Designing a nanobody against an actinomycete octanoyltransferase

An arginine in a loop of the target, an octanoyltransferase from Actinomycetes, meets the starting nanobody through a salt bridge, hydrogen bonds and packing all at once. Every structure and binding outcome here is computed rather than measured.

Target: MITSVQIVSLLDRGLVDYTQVDTLQRSTHEAVLAGGEDTIIVSQFTPTWTAGRHTKPEDIPSTTIPVIRTDRAGSATWHGPGQVVVYPVVRLREPVDLVQWIRAVEASVIDTVREVWELPVHRVEGRAGVWLTEEGRRDRKICAIGLKVARGATLHGIALNVDIDPVHAFEGIIPCGLTDADVTSLSWEGVATTVHDAASELLPRMVERISPCLATTPASVSYTTRSPL

Starting nanobody: EVQLVESGGGLVQPGGSLRLSCAASGFTFSSFTMSWVRQAPGKGLEWIGEINTGGTTKYNPSLKSLVTISRDNSKNTLYLQMNSLRAEDTATYYCTASIPTWYPGDSAADYWGQGTTVTVSS

A model of the two together, with the target as the first chain:
Amino acid sequence: MITSVQIVSLLDRGLVDYTQVDTLQRSTHEAVLAGGEDTIIVSQFTPTWTAGRHTKPEDIPSTTIPVIRTDRAGSATWHGPGQVVVYPVVRLREPVDLVQWIRAVEASVIDTVREVWELPVHRVEGRAGVWLTEEGRRDRKICAIGLKVARGATLHGIALNVDIDPVHAFEGIIPCGLTDADVTSLSWEGVATTVHDAASELLPRMVERISPCLATTPASVSYTTRSPL
Amino acid sequence: EVQLVESGGGLVQPGGSLRLSCAASGFTFSSFTMSWVRQAPGKGLEWIGEINTGGTTKYNPSLKSLVTISRDNSKNTLYLQMNSLRAEDTATYYCTASIPTWYPGDSAADYWGQGTTVTVSS
Repeated sequence: MITSVQIVSLLDRGLVDYTQVDTLQRSTHEAVLAGGEDTIIVSQFTPTWTAGRHTKPEDIPSTTIPVIRTDRAGSATWHGPGQVVVYPVVRLREPVDLVQWIRAVEASVIDTVREVWELPVHRVEGRAGVWLTEEGRRDRKICAIGLKVARGATLHGIALNVDIDPVHAFEGIIPCGLTDADVTSLSWEGVATTVHDAASELLPRMVERISPCLATTPASVSYTTRSPL
Repeated sequence: EVQLVESGGGLVQPGGSLRLSCAASGFTFSSFTMSWVRQAPGKGLEWIGEINTGGTTKYNPSLKSLVTISRDNSKNTLYLQMNSLRAEDTATYYCTASIPTWYPGDSAADYWGQGTTVTVSS
């Protein structure tokens, strides 16, 4: 049997609906549990908020765009144009090491941003995601991370801010009295790139970094640009 | 293999009680914060409560008087006792494990069981 990781990129579809991709993610999870290929789904969503299972009532944004409650880890986060969302839907090696999984996903993003765009991003203890910090300045998040493991296979993933419009990033946030954390993107940090190009740099590094966590080490990567939606 | 297996669901009449169990294996159970979450048909997820490594519980305020969460670390088992059940308590009940407090702040990942279904009906 040839073992591979399948890349299902929806970026050629432009902006896609969160709920449709969530349905695809769930069916993919069932397929992986049934012995199908480990799959990475790549999307850029129409504007939506998702509220993960650790969302406190005060963290739910007051907004006119959809707020969808979801079972990923973490709190509320925004998705929309200029953000690449990557869902590694994969079967983990037993015994499952949840910390190893988180660190592999974090490392894939950190390595990409550092190596390709030379931004000194890192994790911040006590905070989910990938961050840029600077003395005398509030921490700013460039990539949100929220994961779930069910029956030995994973769901959800990361949202990397490439070229988000600041107006959309603050929609539903109280403009005055913002929290102790900010949002940033590659473009705001001086990096000119596209969601497509950012995904092309991230995906090989993600496969490399997550491979030690997988139940079956992939021998190859295959790409599908056709939407199964 | 890491597993969280819920059991004890089923059909119960209104006003009844039910005890759900979650058997854990493949990780150090005593080192994780354990939680119960439920989802009624066609509804969103509702957090029930959690029990940390030291045995301290927190509950959804709307459910606090109806539920009790406990754990037995010697049996790697999490429990949910539910009393005075109503039709609106019909749901799939999930056991979850979250990374311990050595990672303060937001958890970036959770492990979930497959759920057990409770139906409250006359």

Numbering is sequential along each chain, with no antibody scheme applied. The arginine is target R53, and its charged partner is D110 in the binder's third complementarity-determining region, CDR3. Binder A108, D110 and W112 make backbone hydrogen bonds with the target strand carrying L147 and V149, while binder I99 and A109 rest against the target helix carrying L98 and I102. Each design modifies the best one so far, called the incumbent.

Compare the Y103N design with the starting nanobody: which binds the target more tightly?

Result: The Y103N design is predicted to, and it becomes the incumbent. Neither tyrosine nor the smaller asparagine keeps a lasting hold on the target from this CDR3 position, so the contacts do not explain the gain.

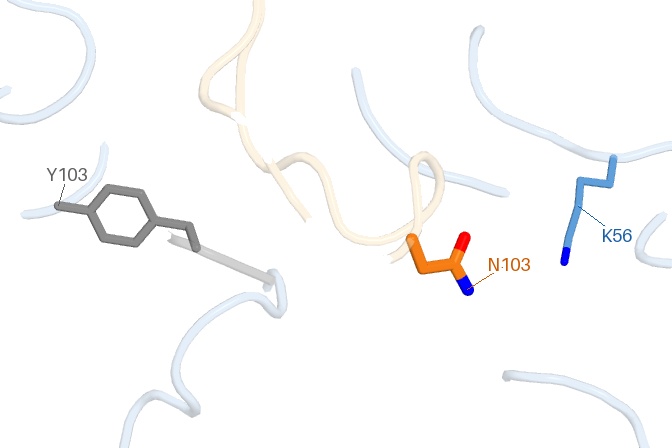
Y103N near target K56, with the old binder overlaid on the new pose, the old side chain gray, the new one orange and the target blue. Here and below, any dashes link polar atoms that lie close in one sampled model; the description keeps to bonds found in a majority of the models.

Does F32Y+P104D+S107D make the binder less effective?

Result: Yes, it is predicted to be less effective. In CDR1, Y32 leans more fully on target L98. In CDR3, D107 forms a salt bridge with target K141 and contacts I145, but hydrogen bonds from the binder's backbone to target H54, G74 and A128 disappear. Those losses may outweigh the new charge pair, though no single replacement can be blamed.

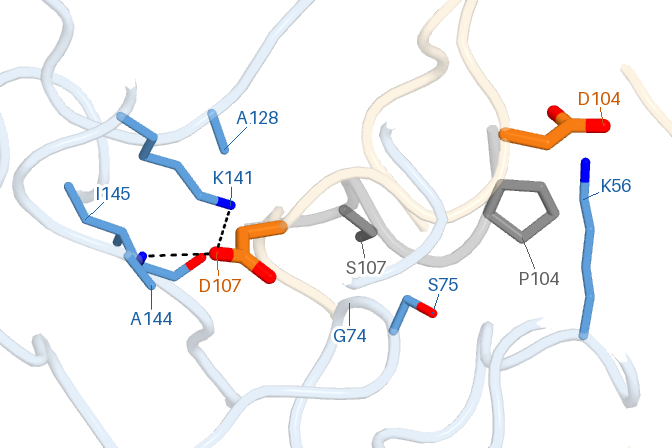
S107D and P104D in overlaid poses, with target K56, G74, K141 and I145.

How does W102Y, in CDR3, measure up against the incumbent?

Result: It probably matches the incumbent in predicted binding and is not kept. Tryptophan has no stable contact here, and tyrosine only grazes target E125, so neither ring seems to contribute much in this setting.

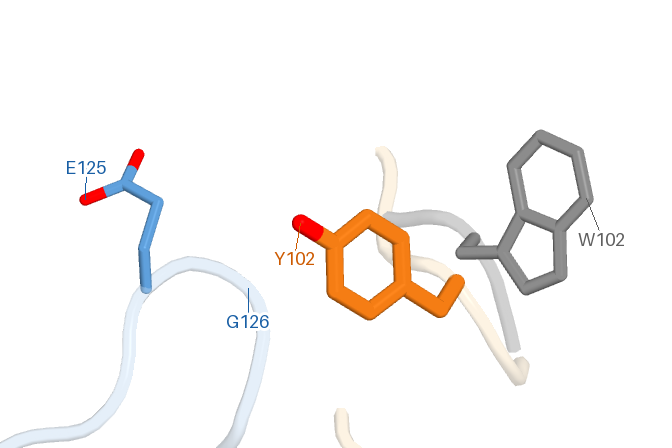
W102Y with target E125 and G126.

Is the I99P design a weaker or stronger partner for the target?

Result: Weaker, the prediction suggests. The CDR3 isoleucine lies against target L98 and V99, whereas proline keeps only L98. Binder D110 also loses a backbone hydrogen bond to target L147, so the loop as it stands may accommodate the rigid ring poorly.

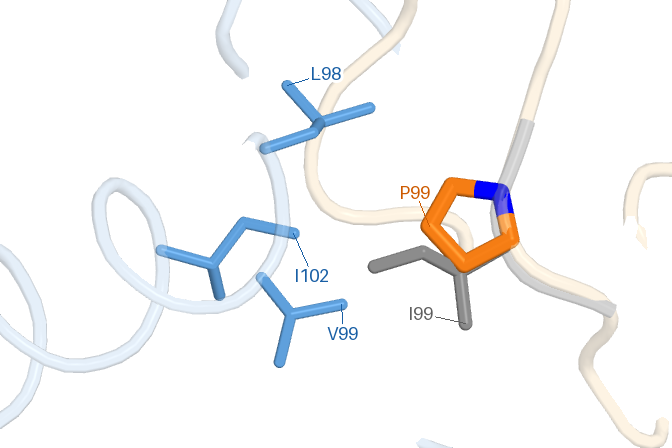
I99P with target L98, V99 and I102.

Which binds more tightly, the F32D design or the incumbent?

Result: The incumbent, as modelled. The CDR1 phenylalanine brushes target L98, while aspartate finds no lasting partner. Binder E1, W102 and Y111 gain contacts, yet the design still falls behind, perhaps because a charge is unwelcome beside a hydrophobic patch.

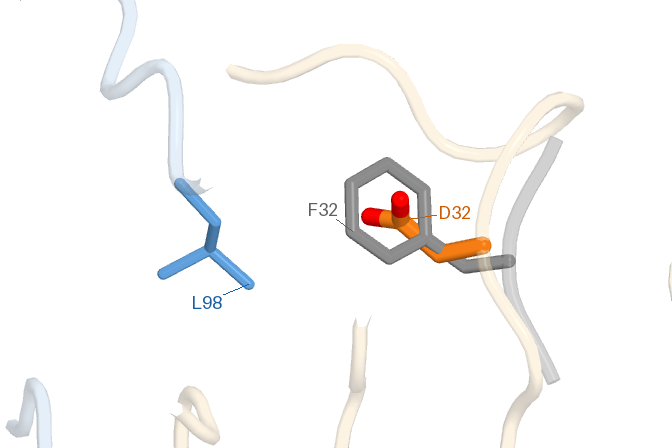
F32D with target L98.

Does D106G leave the binder less effective at engaging the target?

Result: Yes, predicted binding weakens. The CDR3 aspartate sits against target R127 and shares a backbone hydrogen bond with A128, whereas glycine merely skims target I102. Binder S107 also lets go of target H54 and G74, suggesting that a flexible glycine unsettles its neighbor.

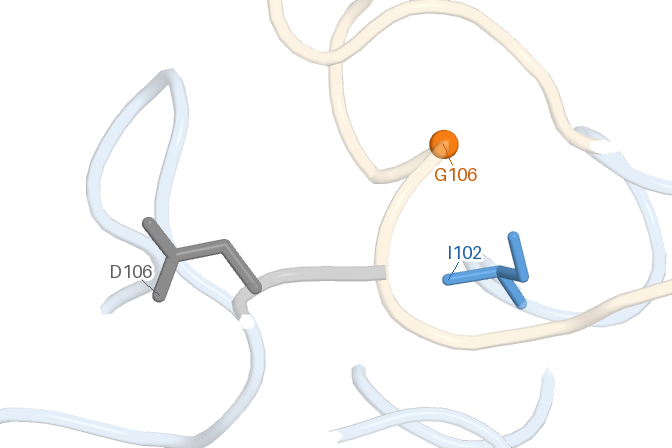
D106G in overlaid poses, with target I102.

How does T101Y affect the binder relative to the incumbent?

Result: It probably underperforms in predicted binding. Both residues make only glancing contact with target G126 from CDR3, and binder W102 actually gains packing against target G126 and R127. The contacts leave this decline unexplained.

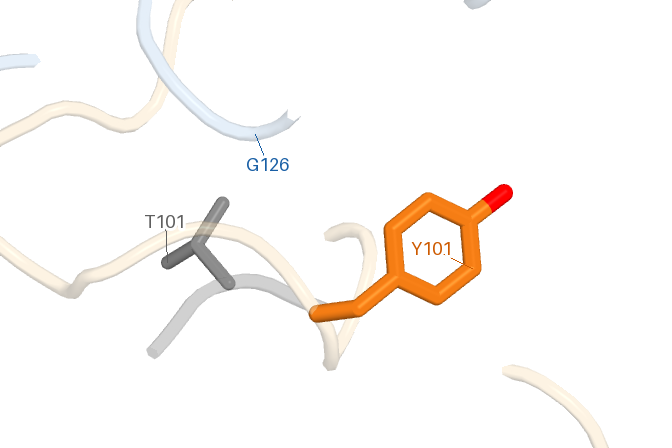
T101Y with target G126.

Is the S98N+G105T+S107F design a weaker or stronger partner?

Result: Far weaker, by prediction. In the incumbent's CDR3, S98 and G105 lightly touch the target around H54, and S107 rests on that histidine while its backbone bonds to target G74. The new design cannot be placed reliably, so its contacts are unknown. Larger side chains may crowd this region, but their separate effects cannot be told apart.

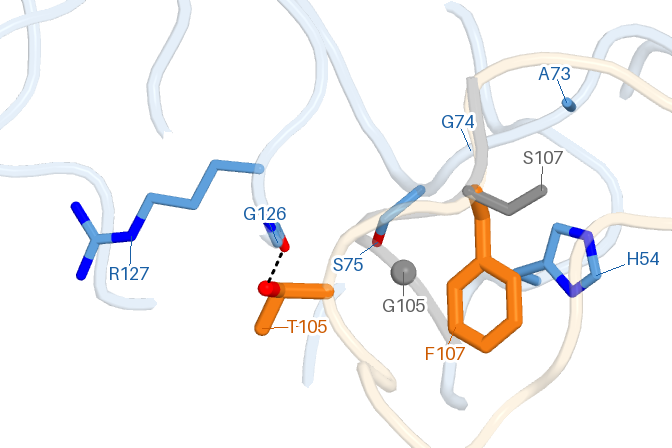
S107F and G105T with target H54, G74, S75 and R127.

Between N103Y+D106Q+S107T and the incumbent, which binds more tightly?

Result: The incumbent, by a wide predicted margin. Binder position 103 stays free of stable contacts. Q106 only grazes target G126 where aspartate holds R127 and A128, and T107 loses serine's hold on target H54 and G74. Releasing these adjacent CDR3 anchors plausibly adds to the cost of undoing Y103N.

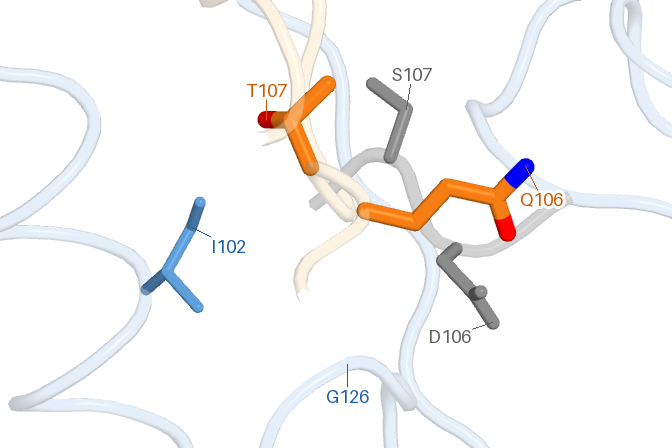
D106Q and S107T in overlaid poses, with target I102 and G126.

Does S107P render the binder less effective?

Result: Yes, far less effective in the prediction. Proline still meets target H54, but the backbone hydrogen bond to G74 is gone, and binder D106 and A108 lose contacts with the target's R127–A128 loop. Proline lacks an amide hydrogen and restricts the backbone, either of which could disrupt this closely fitted stretch.

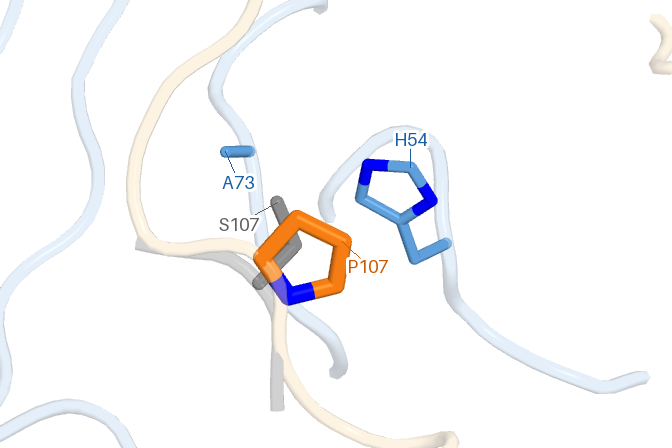
S107P with target H54 and A73.

How does the A108Y design fare against the incumbent?

Result: It probably falls short in modelled binding. Tyrosine preserves the CDR3 alanine's backbone bond to target L147 and its contact with A128, but loses the packing against target I102. The space seems better suited to a methyl group than to an aromatic ring.

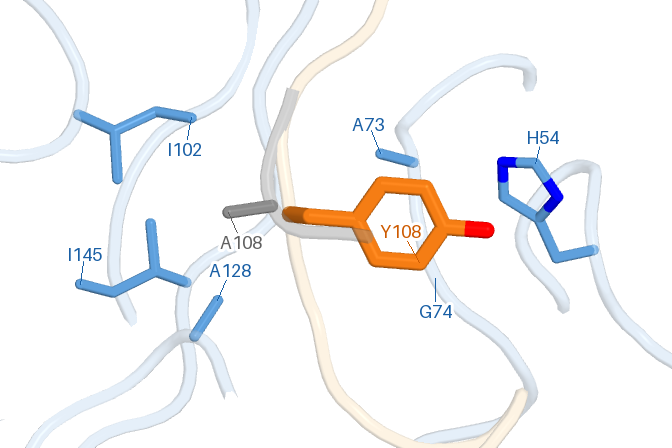
A108Y with target H54, I102, A128 and I145.

Is the F32Y+T101G+W102Y design a weaker or stronger partner?

Result: Stronger, it appears from the prediction, and these replacements join Y103N in the incumbent. Y32 and G101, like their predecessors, just brush target L98 and G126 respectively. Y102, however, now hydrogen-bonds to target R103 and E106 and lies along G126, R127 and A128. Binder N103 gains a backbone bond to target G126, although binder D106 loses its bond to target A128. Since W102Y alone makes no clear difference, the gain seems to need a companion replacement, perhaps glycine letting the loop turn toward the target.

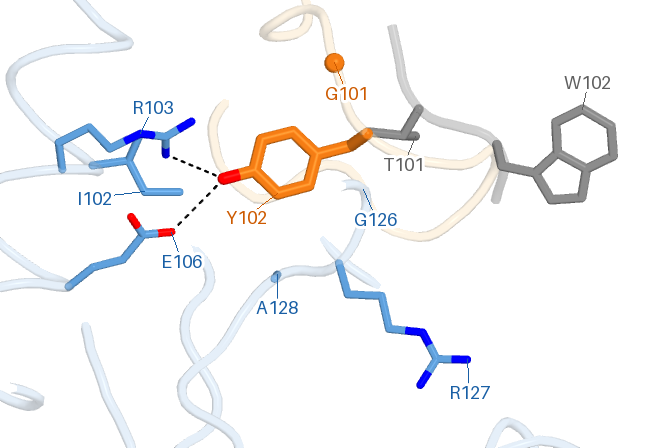
W102Y and T101G in overlaid poses, with target R103, E106, G126 and R127.

Compare Y102R+D106G+A108R with the incumbent: which binds more tightly?

Result: The incumbent is expected to, by far. No dependable pose emerges for this design. It removes the tyrosine that bonds to target R103 and E106, enlarges the alanine beside target I102, and repeats the unfavorable D106G. Added positive charge may also clash with this arginine-rich site.

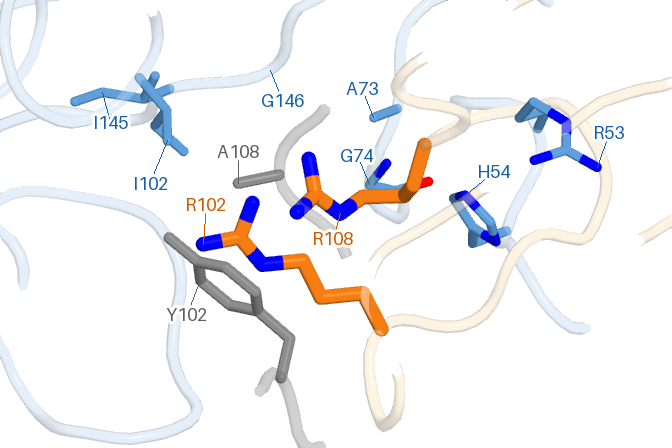
A108R and Y102R laid onto the earlier design's pose, with target R53, H54 and I102.

Does G101Y make the binder less effective?

Result: Yes, its computed binding is weaker. Tyrosine, like glycine, scarcely reaches target G126. Elsewhere, binder A109 regains target I102 and binder E1 loses its packing against target E94. These shifts offer no clear cause, but tyrosine now trails both threonine and glycine, hinting that bulk is unhelpful here.

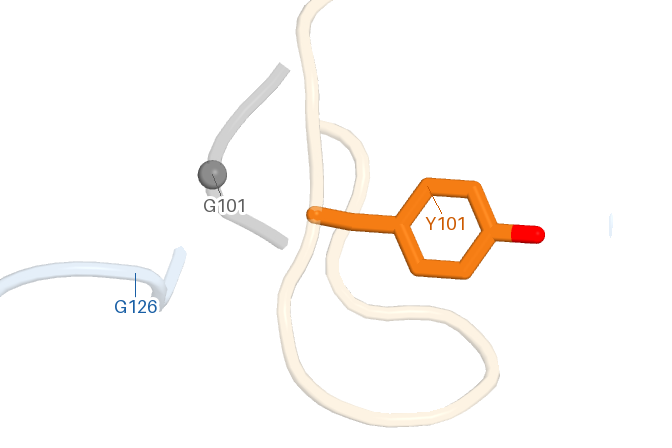
G101Y in overlaid poses, with target G126.

How does Y111I compare with the incumbent?

Result: It probably equals the incumbent in predicted binding and is not carried forward. The CDR3 tyrosine lies against target V96 and V149 and bonds to the backbone of G152, while isoleucine settles on target L98 instead. Binder Y102 loses its hydrogen bonds, but binder D106 gains a salt bridge to target R127 and a backbone bond to A128, so the changes may cancel.

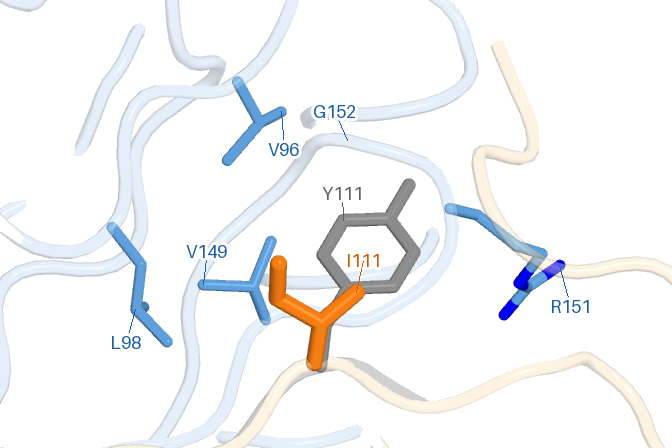
Y111I with target V96, L98, V149 and G152.

Is the N103T design a weaker or stronger partner?

Result: Weaker, according to the prediction. Threonine retains asparagine's hydrogen bonds to target G126 but not its packing. Binder Y102 and Y111 lose their bonds to target E106 and G152 respectively, although binder A109 regains target I102. Asparagine may support the loop's shape better than either threonine or tyrosine.

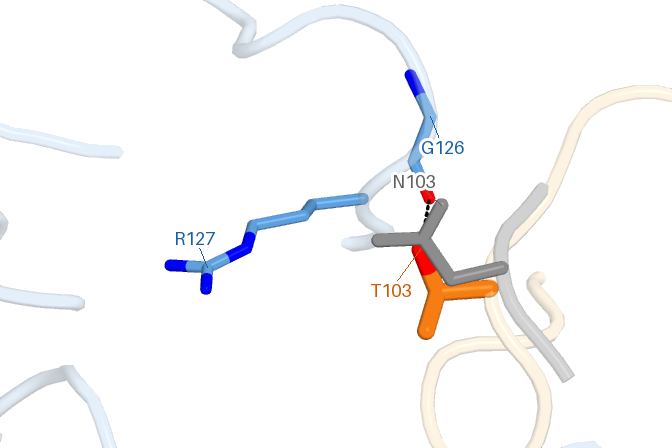
N103T with target G126 and R127.

Which binds more tightly, the present incumbent or its I99P variant?

Result: The I99P variant is predicted to, and it becomes the incumbent. Proline again keeps target L98 and gives up V99. Binder A109 regains target I102, while binder Y102 loses its bond to target E106 and binder D110 its packing against target H54 and A73. These contacts do not account for the gain. Since the same replacement is unfavorable before F32Y+T101G+W102Y, its rigidity may suit only the remodelled loop.

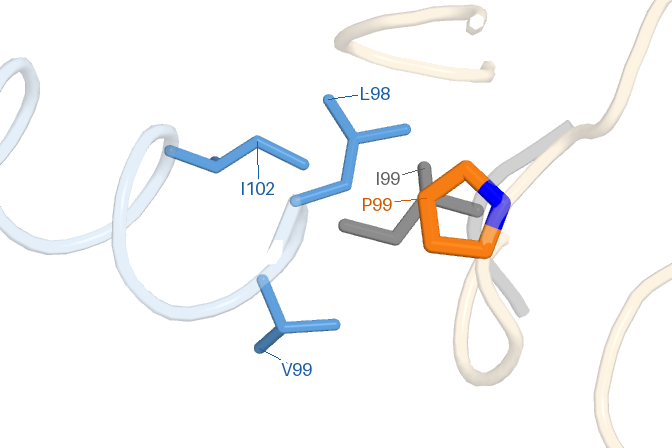
I99P with target L98, V99 and I102.

The best design overall carries F32Y+I99P+T101G+W102Y+Y103N. It is predicted to bind far better than the starting nanobody, with a confidently modelled interface.

Final nanobody: EVQLVESGGGLVQPGGSLRLSCAASGFTFSSYTMSWVRQAPGKGLEWIGEINTGGTTKYNPSLKSLVTISRDNSKNTLYLQMNSLRAEDTATYYCTASPPGYNPGDSAADYWGQGTTVTVSS

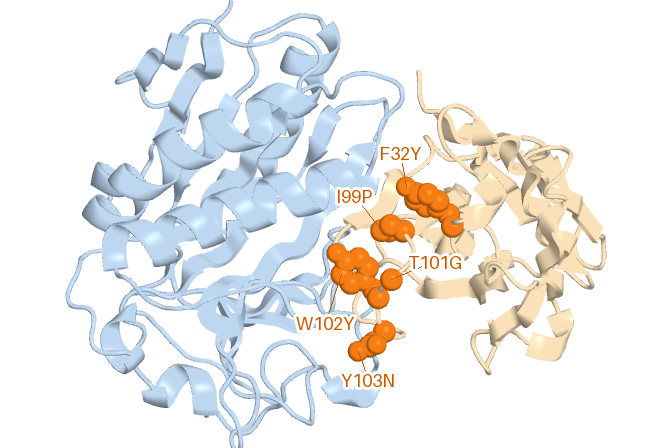
The whole final complex, with the target pale blue, the binder pale orange and the side chains that differ from the start as orange spheres.

The predictions favor a binder whose residues 107 to 112 form the core of the interface. That means serine at 107 against target H54 and G74, small alanines at 108 and 109 against target I102, and D110 and W112 engaging target R53 while their backbones pair with the target strand. Of these, A109, D110 and W112 are supported by their contacts alone, having never been replaced. Binder position 111 accepts either tyrosine or isoleucine beside the target's hydrophobic residues.

Along the target's G126–A128 loop, the predictions favor binder G101, Y102, N103 and D106, with the tyrosine reaching target R103. Proline at binder position 99 helps only once Y32, G101 and Y102 are present, so a rejected replacement can deserve another try when its neighbors change. In the binder, the predictions argue against aspartate at 32, bulky residues at 101 or 108, glycine at 106, and replacing S107, most clearly with proline.